Q: What is the target, and where does the binder sit?

A: It is a DUF771 domain-containing protein from Staphylococcus, possibly a single domain of it. An antibody Fv is modelled against a mostly helical site that also takes in a loop.

Q: Here is the target: MNIMNKTLNSESVSIEIPIQTIMNAIHSFSQDNQLNQLQLVILTKEQYDESQNSEKSVQMNMLELQEEMQRDRSWIIKHLFQDEYFRRKIAKFSQFPINDSGKYLFHRKSMLKFLNDYAEEIVERSNNTIRIEKNRNQSMKPRKRGRA

And here is the starting Fv: VH: EVQLQESGPSLVKPSQTLSLTCSVTGDSITGEAWSWIRKFPGNKLEYMGYIFTEEFIVYHPSLKSRISITRDTSKNQYYLQLNSVTTEDTATYYCARHGLDYWGQGTSVTVSS VL: DIVLTQSPATLSVTPGDSVSLSCRASQSVLIDVHWYQQKSHESPRLLIKYANELESGIPSRFSGSGSGTDFTLSINSVETEDFGMYFCQQSRQFPYTFGGGTKLEIK

Predicted complex (target, then binder):
């Protein structure tokens, strides 16, 4: 191989990369015929993390919320949406179903912020609910018809 | 501005059904929960129940066998039915938004022969 | 059911006095106590939510405090329009319950 590449050294910061390293990278791209489209993108860790988050939709559904909280649907309904303290806060950035066939939609960033900001209160209030129900001995719960 | 107004009979005979209507203006009833509260003679308040959707209705356990709360979203109204009334159901009945931040004016209901 | 006990039953004061009304729950309700004013021939009016949050449009002379089982409504410098009934209410466990009320009356 008789061709040698040189780093230009005027008006720039010089970075020396072994020619074999460059040739190995070019070889990896040669299979898709896009050598002239090779681009170097340098991101901070924060910029990279934000680009991964920006790939998700602006809206979050109930299944995604269950994954974020590691809780099933019935737990979330009972301990968040049936708790007026939380429901009134979540409603500001959420669309609650009108009937059984409707779906929950939440603004993703706002829901993630809520879960982070209220993490301790969610534990405290859910434990208090469980304690109150235990103290009844008879588990005399209000009758409820599905939460959609 | 949200406004609620109760309507219905002021006199109901024992064993009959009390039926009340709450008309809501200034906001849609969808997406919120809506309550019925009553105030007995002697200033005792009782939270009777609320409706969020047709599939999410909560009743006071002591009333569960004879209460029904329903809504009509096209009329922006919700309703109370209380079956088999006695003189002990004599009260002022209020409709209110679930957070109890908006109340109707109240309607006085007497159960008497 | 969670019982709320309000005291005193009646509180007679002169305008300008500062007063405190007590509400005690039979078990912990965290901060889920709300305060209402009801004047003669009127509907209840929400004053304080979640123990200490002043409702929009309510004068700053009203304040609330407490958590768990003991709650207080305070009125700094009572005005003539403040006379009437005051109720506390818990929303921690259904059925939601009200206290028996405190009557604030002119001395």
């Amino acid at each position: 191989m008789n061709i040698m590449n040189k780093t230009l050294n005027s008006e720039s910061v010089s970075i020396e990369i072994p020619i074999q390293t460059i040739m190995n990278a070019i070889h990896s791209f040669s299979q898709d015929n896009q050598l002239n489209q090779l681009q170097l993108v340098i991101l901070t860790k924060e910029q990279y993390d934000e680009s991964q988050n920006s790939e998700k939709s602006v809206q979050m559904n109930m299944l995604e919320l269950q994954e974020e909280m590691q809780r099933d649907r019935s737990w979330i309904i009972k301990h968040l949406f049936q708790d007026e303290y939380f429901r009134r806060k979540i409603a500001k950035f959420s669309q609650f179903p009108i009937n059984d066939s409707g779906k929950y939609l939440f603004h993703r960033k706002s829901m993630l912020k809520f879960l982070n900001d209220y993490a301790e209160e969610i534990v405290e209030r859910s434990n208090n609910t469980i304690r109150i129900e235990k103290n009844r001995n008879q588990s005399m719960k209000p009758r409820k018809r599905g939460r959609a | 501005e949200v406004q609620l107004q109760e309507s219905g009979p002021s006199l109901v005979k024992p064993s009959q059904t009390l039926s009340l209507t709450c008309s809501v203006t200034g906001d849609s009833i969808t997406g919120e929960a809506w309550s019925w509260i009553r105030k007995f003679p002697g200033n005792k308040l009782e939270y009777m129940g609320y409706i969020f959707t047709e599939e999410f209705i909560v009743y006071h356990p002591s009333l569960k066998s004879r209460i029904s709360i329903t809504r009509d979203t096209s009329k922006n109204q919700y309703y109370l039915q209380l079956n088999s009334v006695t003189t002990e159901d004599t009260a002022t009945y209020y409709c209110a938004r679930h957070g109890l931040d908006y109340w109707g004016q109240g309607t006085s209901v007497t159960v008497s022969s | 059911d969670i019982v709320l006990t309000q005291s005193p039953a009646t509180l007679s004061v002169t305008p300008g006095d500062s007063v405190s009304l007590s509400c005690r729950a039979s078990q912990s309700v965290l901060i889920d106590v709300h305060w209402y004013q009801q004047k003669s021939h009127e509907s209840p009016r929400l004053l304080i939510k979640y123990a200490n949050e002043l409702e929009s449009g309510i004068p700053s002379r009203f304040s609330g405090s407490g958590s768990g089982t003991d709650f207080t409504l305070s009125i700094n410098s009572v005005e003539t329009e403040d006379f009437g009934m005051y109720f506390c209410q818990q929303s921690r466990q259904f059925p939601y319950t009200f206290g028996g009320g405190t009557k604030l009356e002119i001395k």

How should I read the answers?

A: The structures and binding effects are all computed and would need confirming by experiment. Numbering is sequential along each chain. Binder residues carry HC or LC, for heavy or light chain, and unmarked residues are the target's. Each design is compared with the template, the best design so far.

Q: Will HC T53V with HC E54M, both in CDR-H2, let the binder engage the target more strongly?

A: Yes, far more strongly in the prediction, and this becomes the template. HC T53 lay against I98, which HC E54 only grazed. Now HC V53 meets F96 and P97, and HC M54 rests on N99. Neighbouring HC E55 leaves the like-charged D100 and hydrogen-bonds to Y104. A less acidic, more hydrophobic surface probably suits this target loop, though neither mutation can be credited alone.

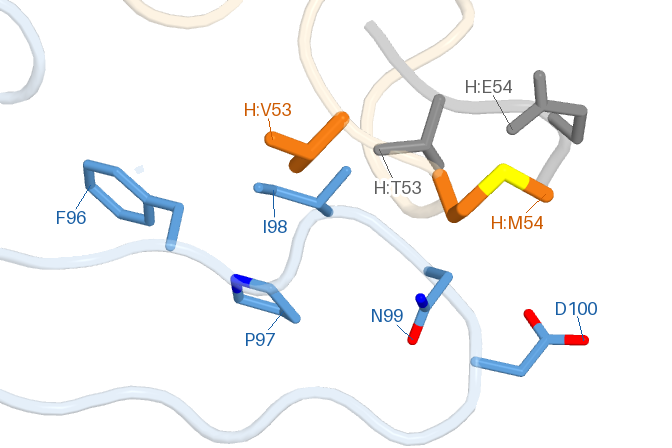
HC T53V and HC E54M beside F96, P97, I98 and N99, with old side chains gray, new ones orange and target residues blue. These views use one predicted model apiece and draw its polar contacts as dashes; a bond that most other predictions lack is treated as absent in the text.

Q: Could LC D32N, in CDR-L1, cost the binder some of its grip?

A: Yes, the predicted grip loosens greatly, and no reliable binding arrangement emerges. LC D32 forms a salt bridge with R125 while lying near the acidic D83. Asparagine keeps the size but drops the charge, so the bridge seems to outweigh the repulsion.

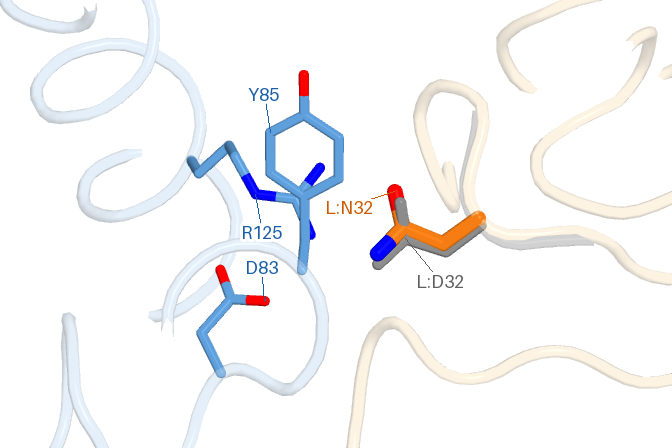
LC D32N overlaid on the template's pose, near D83, Y85 and R125.

Q: Will the target be bound less tightly after LC Q93Y, in CDR-L3?

A: Yes, less tightly, as modelled. Tyrosine keeps glutamine's contact with I132 but trades a hydrogen bond to R136 for one to N128. The binder shifts, and LC Q27 and LC S28 lose their contacts along that helix. The ring may be too bulky here.

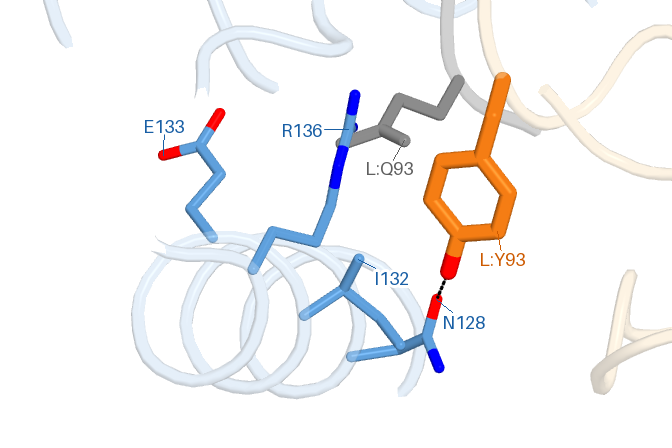
LC Q93Y with N128, I132 and R136.

Q: Is LC L30E, in CDR-L1, tolerated without loss of affinity?

A: No, predicted affinity falls. Leucine lies across E124, R125 and N128. Glutamate gains a salt bridge with R125 and a hydrogen bond to N128, but the binder moves and LC Q27 lets go of I132 and N135. Nonpolar packing here appears worth more than the new polar bonds.

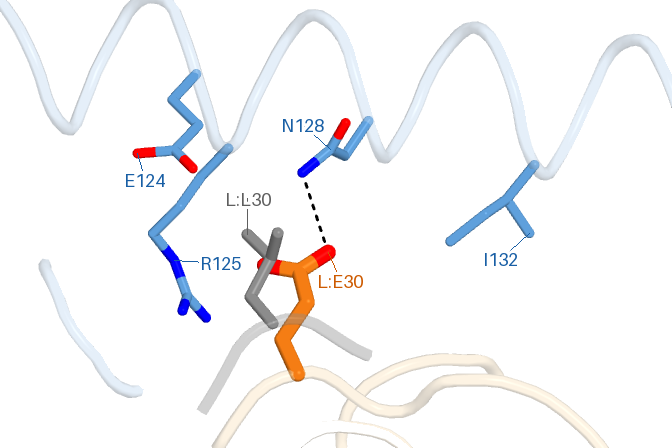
LC L30E with E124, R125 and N128.

Q: Would LC P95Y, in CDR-L3, hurt how this binder sticks?

A: Yes, it's predicted to hurt badly, leaving the binder's placement uncertain. The proline only brushes R136, so contacts don't explain this. Its rigid ring may hold the loop in shape.

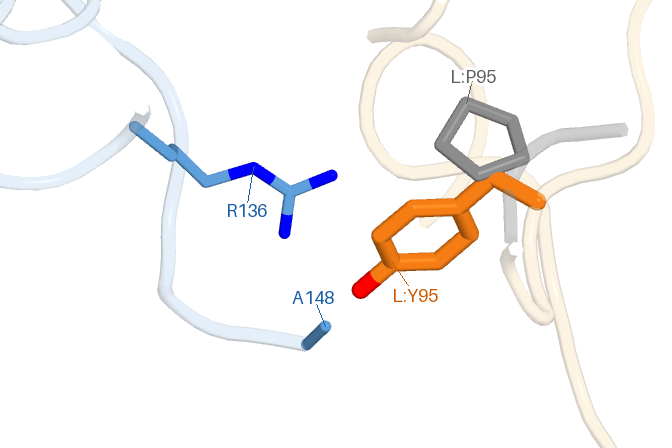
LC P95Y overlaid on the template's pose, near R136.

Q: Will LC Y50I, in CDR-L2, make the binder engage more strongly?

A: No, weaker binding is expected. Tyrosine touches Y85 and R88 and hydrogen-bonds to the Y85 backbone. Isoleucine, shorter and without a hydroxyl, keeps only the packing against Y85. A new bond from LC S91 to E84 apparently cannot compensate.

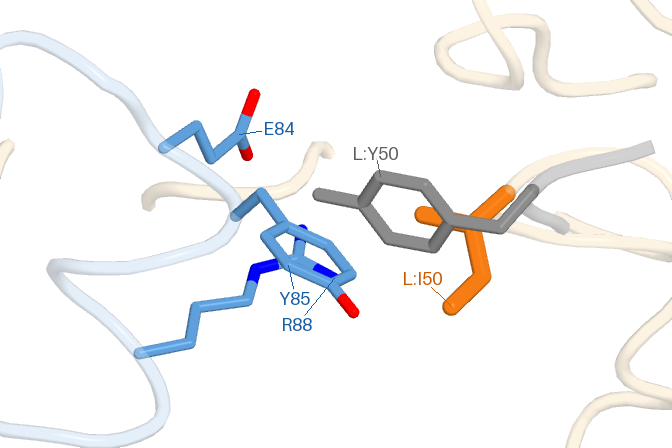
LC Y50I with E84, Y85 and R88.

Q: Could LC R92W, in CDR-L3, loosen the grip?

A: Yes, the computed grip loosens. Arginine forms a salt bridge with D83 and hydrogen-bonds to N128, T129 and the R125 backbone. Tryptophan ends up against F81, Q82 and R87 in a different binding arrangement, suggesting that arginine's polar network positions the binder.

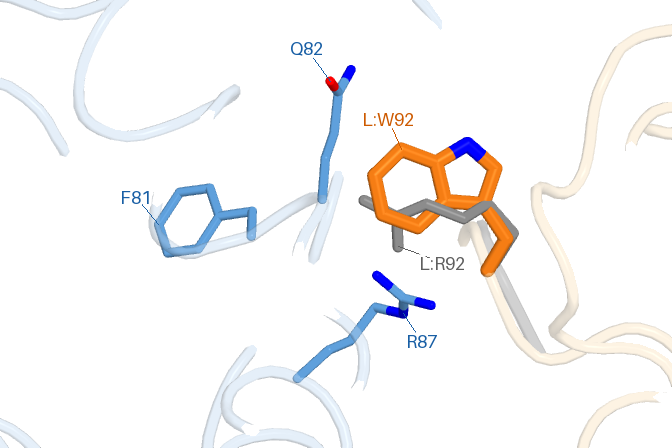
LC R92W with F81, Q82 and R87, the old binder overlaid on the new pose.

Q: Will binding be less tight after LC D32W?

A: Yes, much less tight by prediction, with no dependable placement on the target. Tryptophan removes the charge that pairs with R125 and probably crowds the site too.

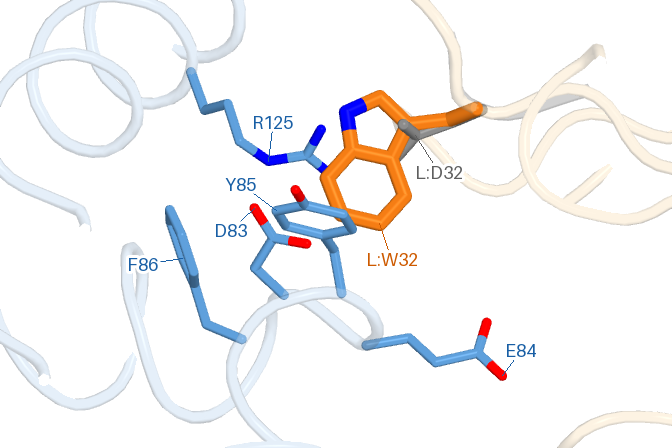
LC D32W overlaid on the template's pose, near D83, Y85 and R125.

Q: Is LC Q93L tolerated without loss of affinity?

A: Yes, predicted affinity even improves, making this the template. Leucine stays against I132, although glutamine's hydrogen bond to R136 goes, as does the contact of LC Y50 with R88. An aliphatic partner likely suits the hydrophobic I132 better than an amide does.

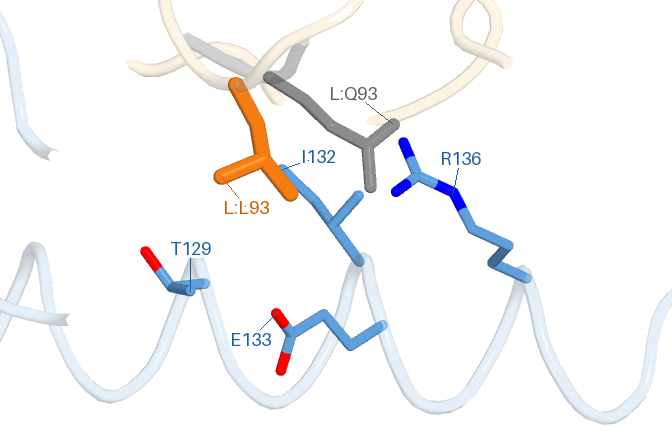
LC Q93L with I132 and R136.

Q: Would HC F56L, in CDR-H2, hurt binding?

A: No, the prediction shows no real effect, so the template stays. Leucine keeps phenylalanine's contacts with F81 and Q82 and exchanges F96 for I77, while HC H98 loses its bond to E84. Either hydrophobic side chain seems to serve.

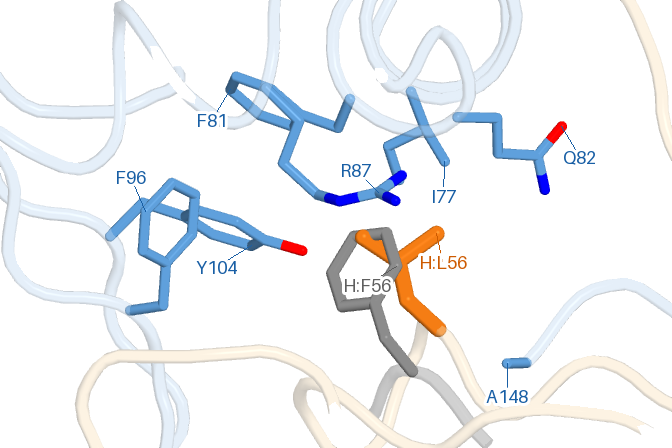
HC F56L with I77, F81, Q82 and F96.

Q: Will HC H98S, in CDR-H3, strengthen engagement?

A: Yes, modelled binding is stronger, and this is the new template. Histidine hydrogen-bonds to E84 and presses against E84 and R88. Serine bonds to E84 and R87, and through its backbone to R88. HC E32 and HC D101 also gain salt bridges with R88, and the HC G99 backbone bonds to E84. The smaller side chain probably lets these polar partners close in.

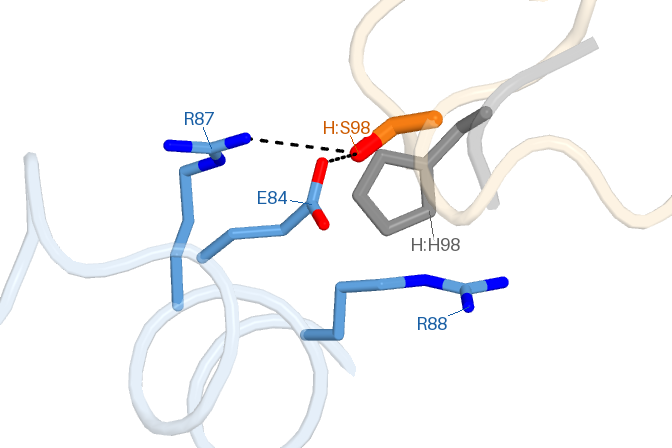
HC H98S with E84, R87 and R88.

Q: Could LC L30I cost some grip?

A: No, the expected grip is about the same, and the template keeps leucine. Isoleucine, similarly sized and nonpolar, covers the same E124, R125 and N128.

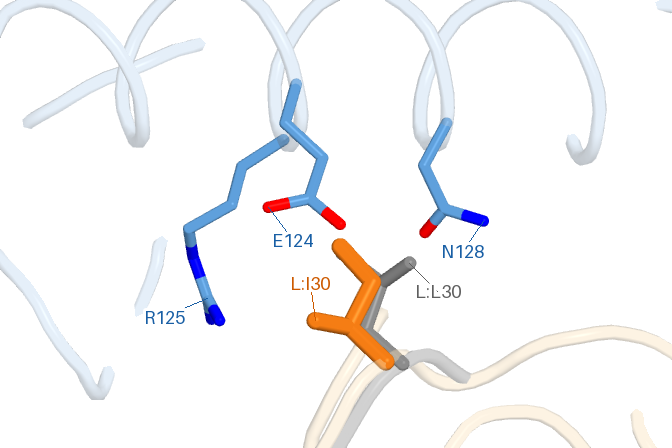
LC L30I with E124, R125 and N128.

Q: Will the target be held less tightly after LC D32P?

A: Yes, far less tightly in the model, which finds no trustworthy arrangement. Proline may distort the loop, but like asparagine and tryptophan it lacks the charge for R125, the likeliest shared cause.

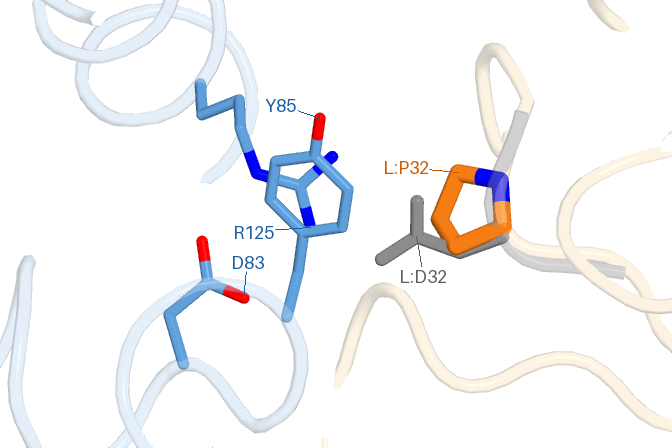
LC D32P overlaid on the template's pose, near D83, Y85 and R125.

Q: Is HC R97Q, in CDR-H3, tolerated?

A: Yes, with predicted affinity essentially unchanged, so it isn't carried forward. Arginine sits near the like-charged R88, whereas glutamine hydrogen-bonds to it. That looks favorable, and the contacts don't explain why it brings no gain.

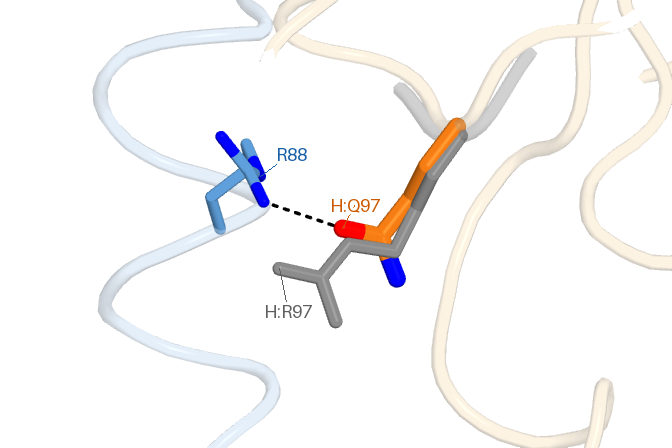
HC R97Q with R88.

Q: Would HC D101L in CDR-H3, together with LC L30A, hurt how the binder sticks?

A: Yes, the pair is predicted to hurt. HC D101 had a salt bridge with R88, while its replacement makes no lasting target contact. LC A30 only skims R125 and N128, where leucine covered both and E124. Either loss could be responsible.

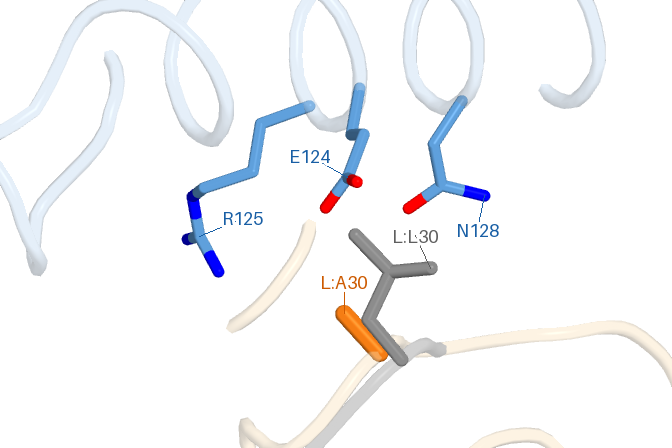
LC L30A with E124, R125 and N128.

Q: Will LC L93F let the binder engage more strongly?

A: No, less strongly, as computed. Phenylalanine still meets I132, but LC I2 and LC Q27 lose it, and LC Q27 also loses its bond to N135. As with tyrosine, the ring may displace its neighbours.

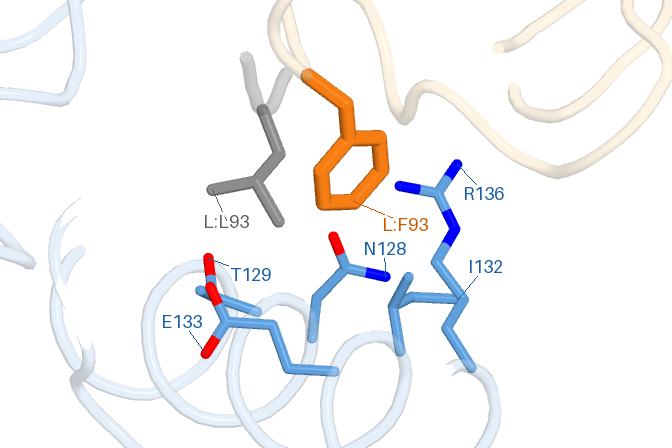
LC L93F with N128, I132 and R136.

Q: Which design is best overall?

A: The one carrying HC T53V, HC E54M, HC H98S and LC Q93L. Its predicted binding is far better than the start's, and its interface is modelled with confidence.

Its sequence is: VH: EVQLQESGPSLVKPSQTLSLTCSVTGDSITGEAWSWIRKFPGNKLEYMGYIFVMEFIVYHPSLKSRISITRDTSKNQYYLQLNSVTTEDTATYYCARSGLDYWGQGTSVTVSS VL: DIVLTQSPATLSVTPGDSVSLSCRASQSVLIDVHWYQQKSHESPRLLIKYANELESGIPSRFSGSGSGTDFTLSINSVETEDFGMYFCQQSRLFPYTFGGGTKLEIK

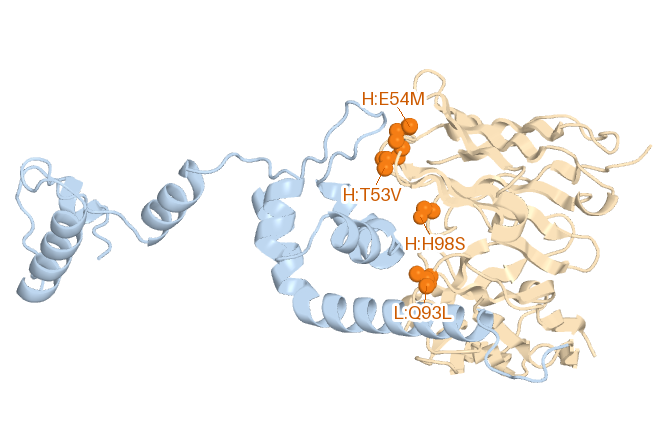
The final complex, with the target pale blue, the binder pale orange and mutated side chains as orange spheres.

Q: What does this target want from a binder?

A: The predictions favor polar anchors flanked by nonpolar packing. The anchors are LC D32 for R125, LC R92 for D83, N128 and T129, and LC Y50 against Y85. A small polar residue at HC 98 suits E84, R87 and R88, with HC E32 and HC D101 pairing with R88.

For packing, they favor HC V53 and HC M54 together along the F96 loop, phenylalanine or leucine at HC 56, leucine or isoleucine at LC 30, and leucine at LC 93 against I132. They argue against removing the charge at LC 32 or LC 92, putting glutamate at LC 30 or an aromatic ring at LC 93, and replacing LC P95 with tyrosine.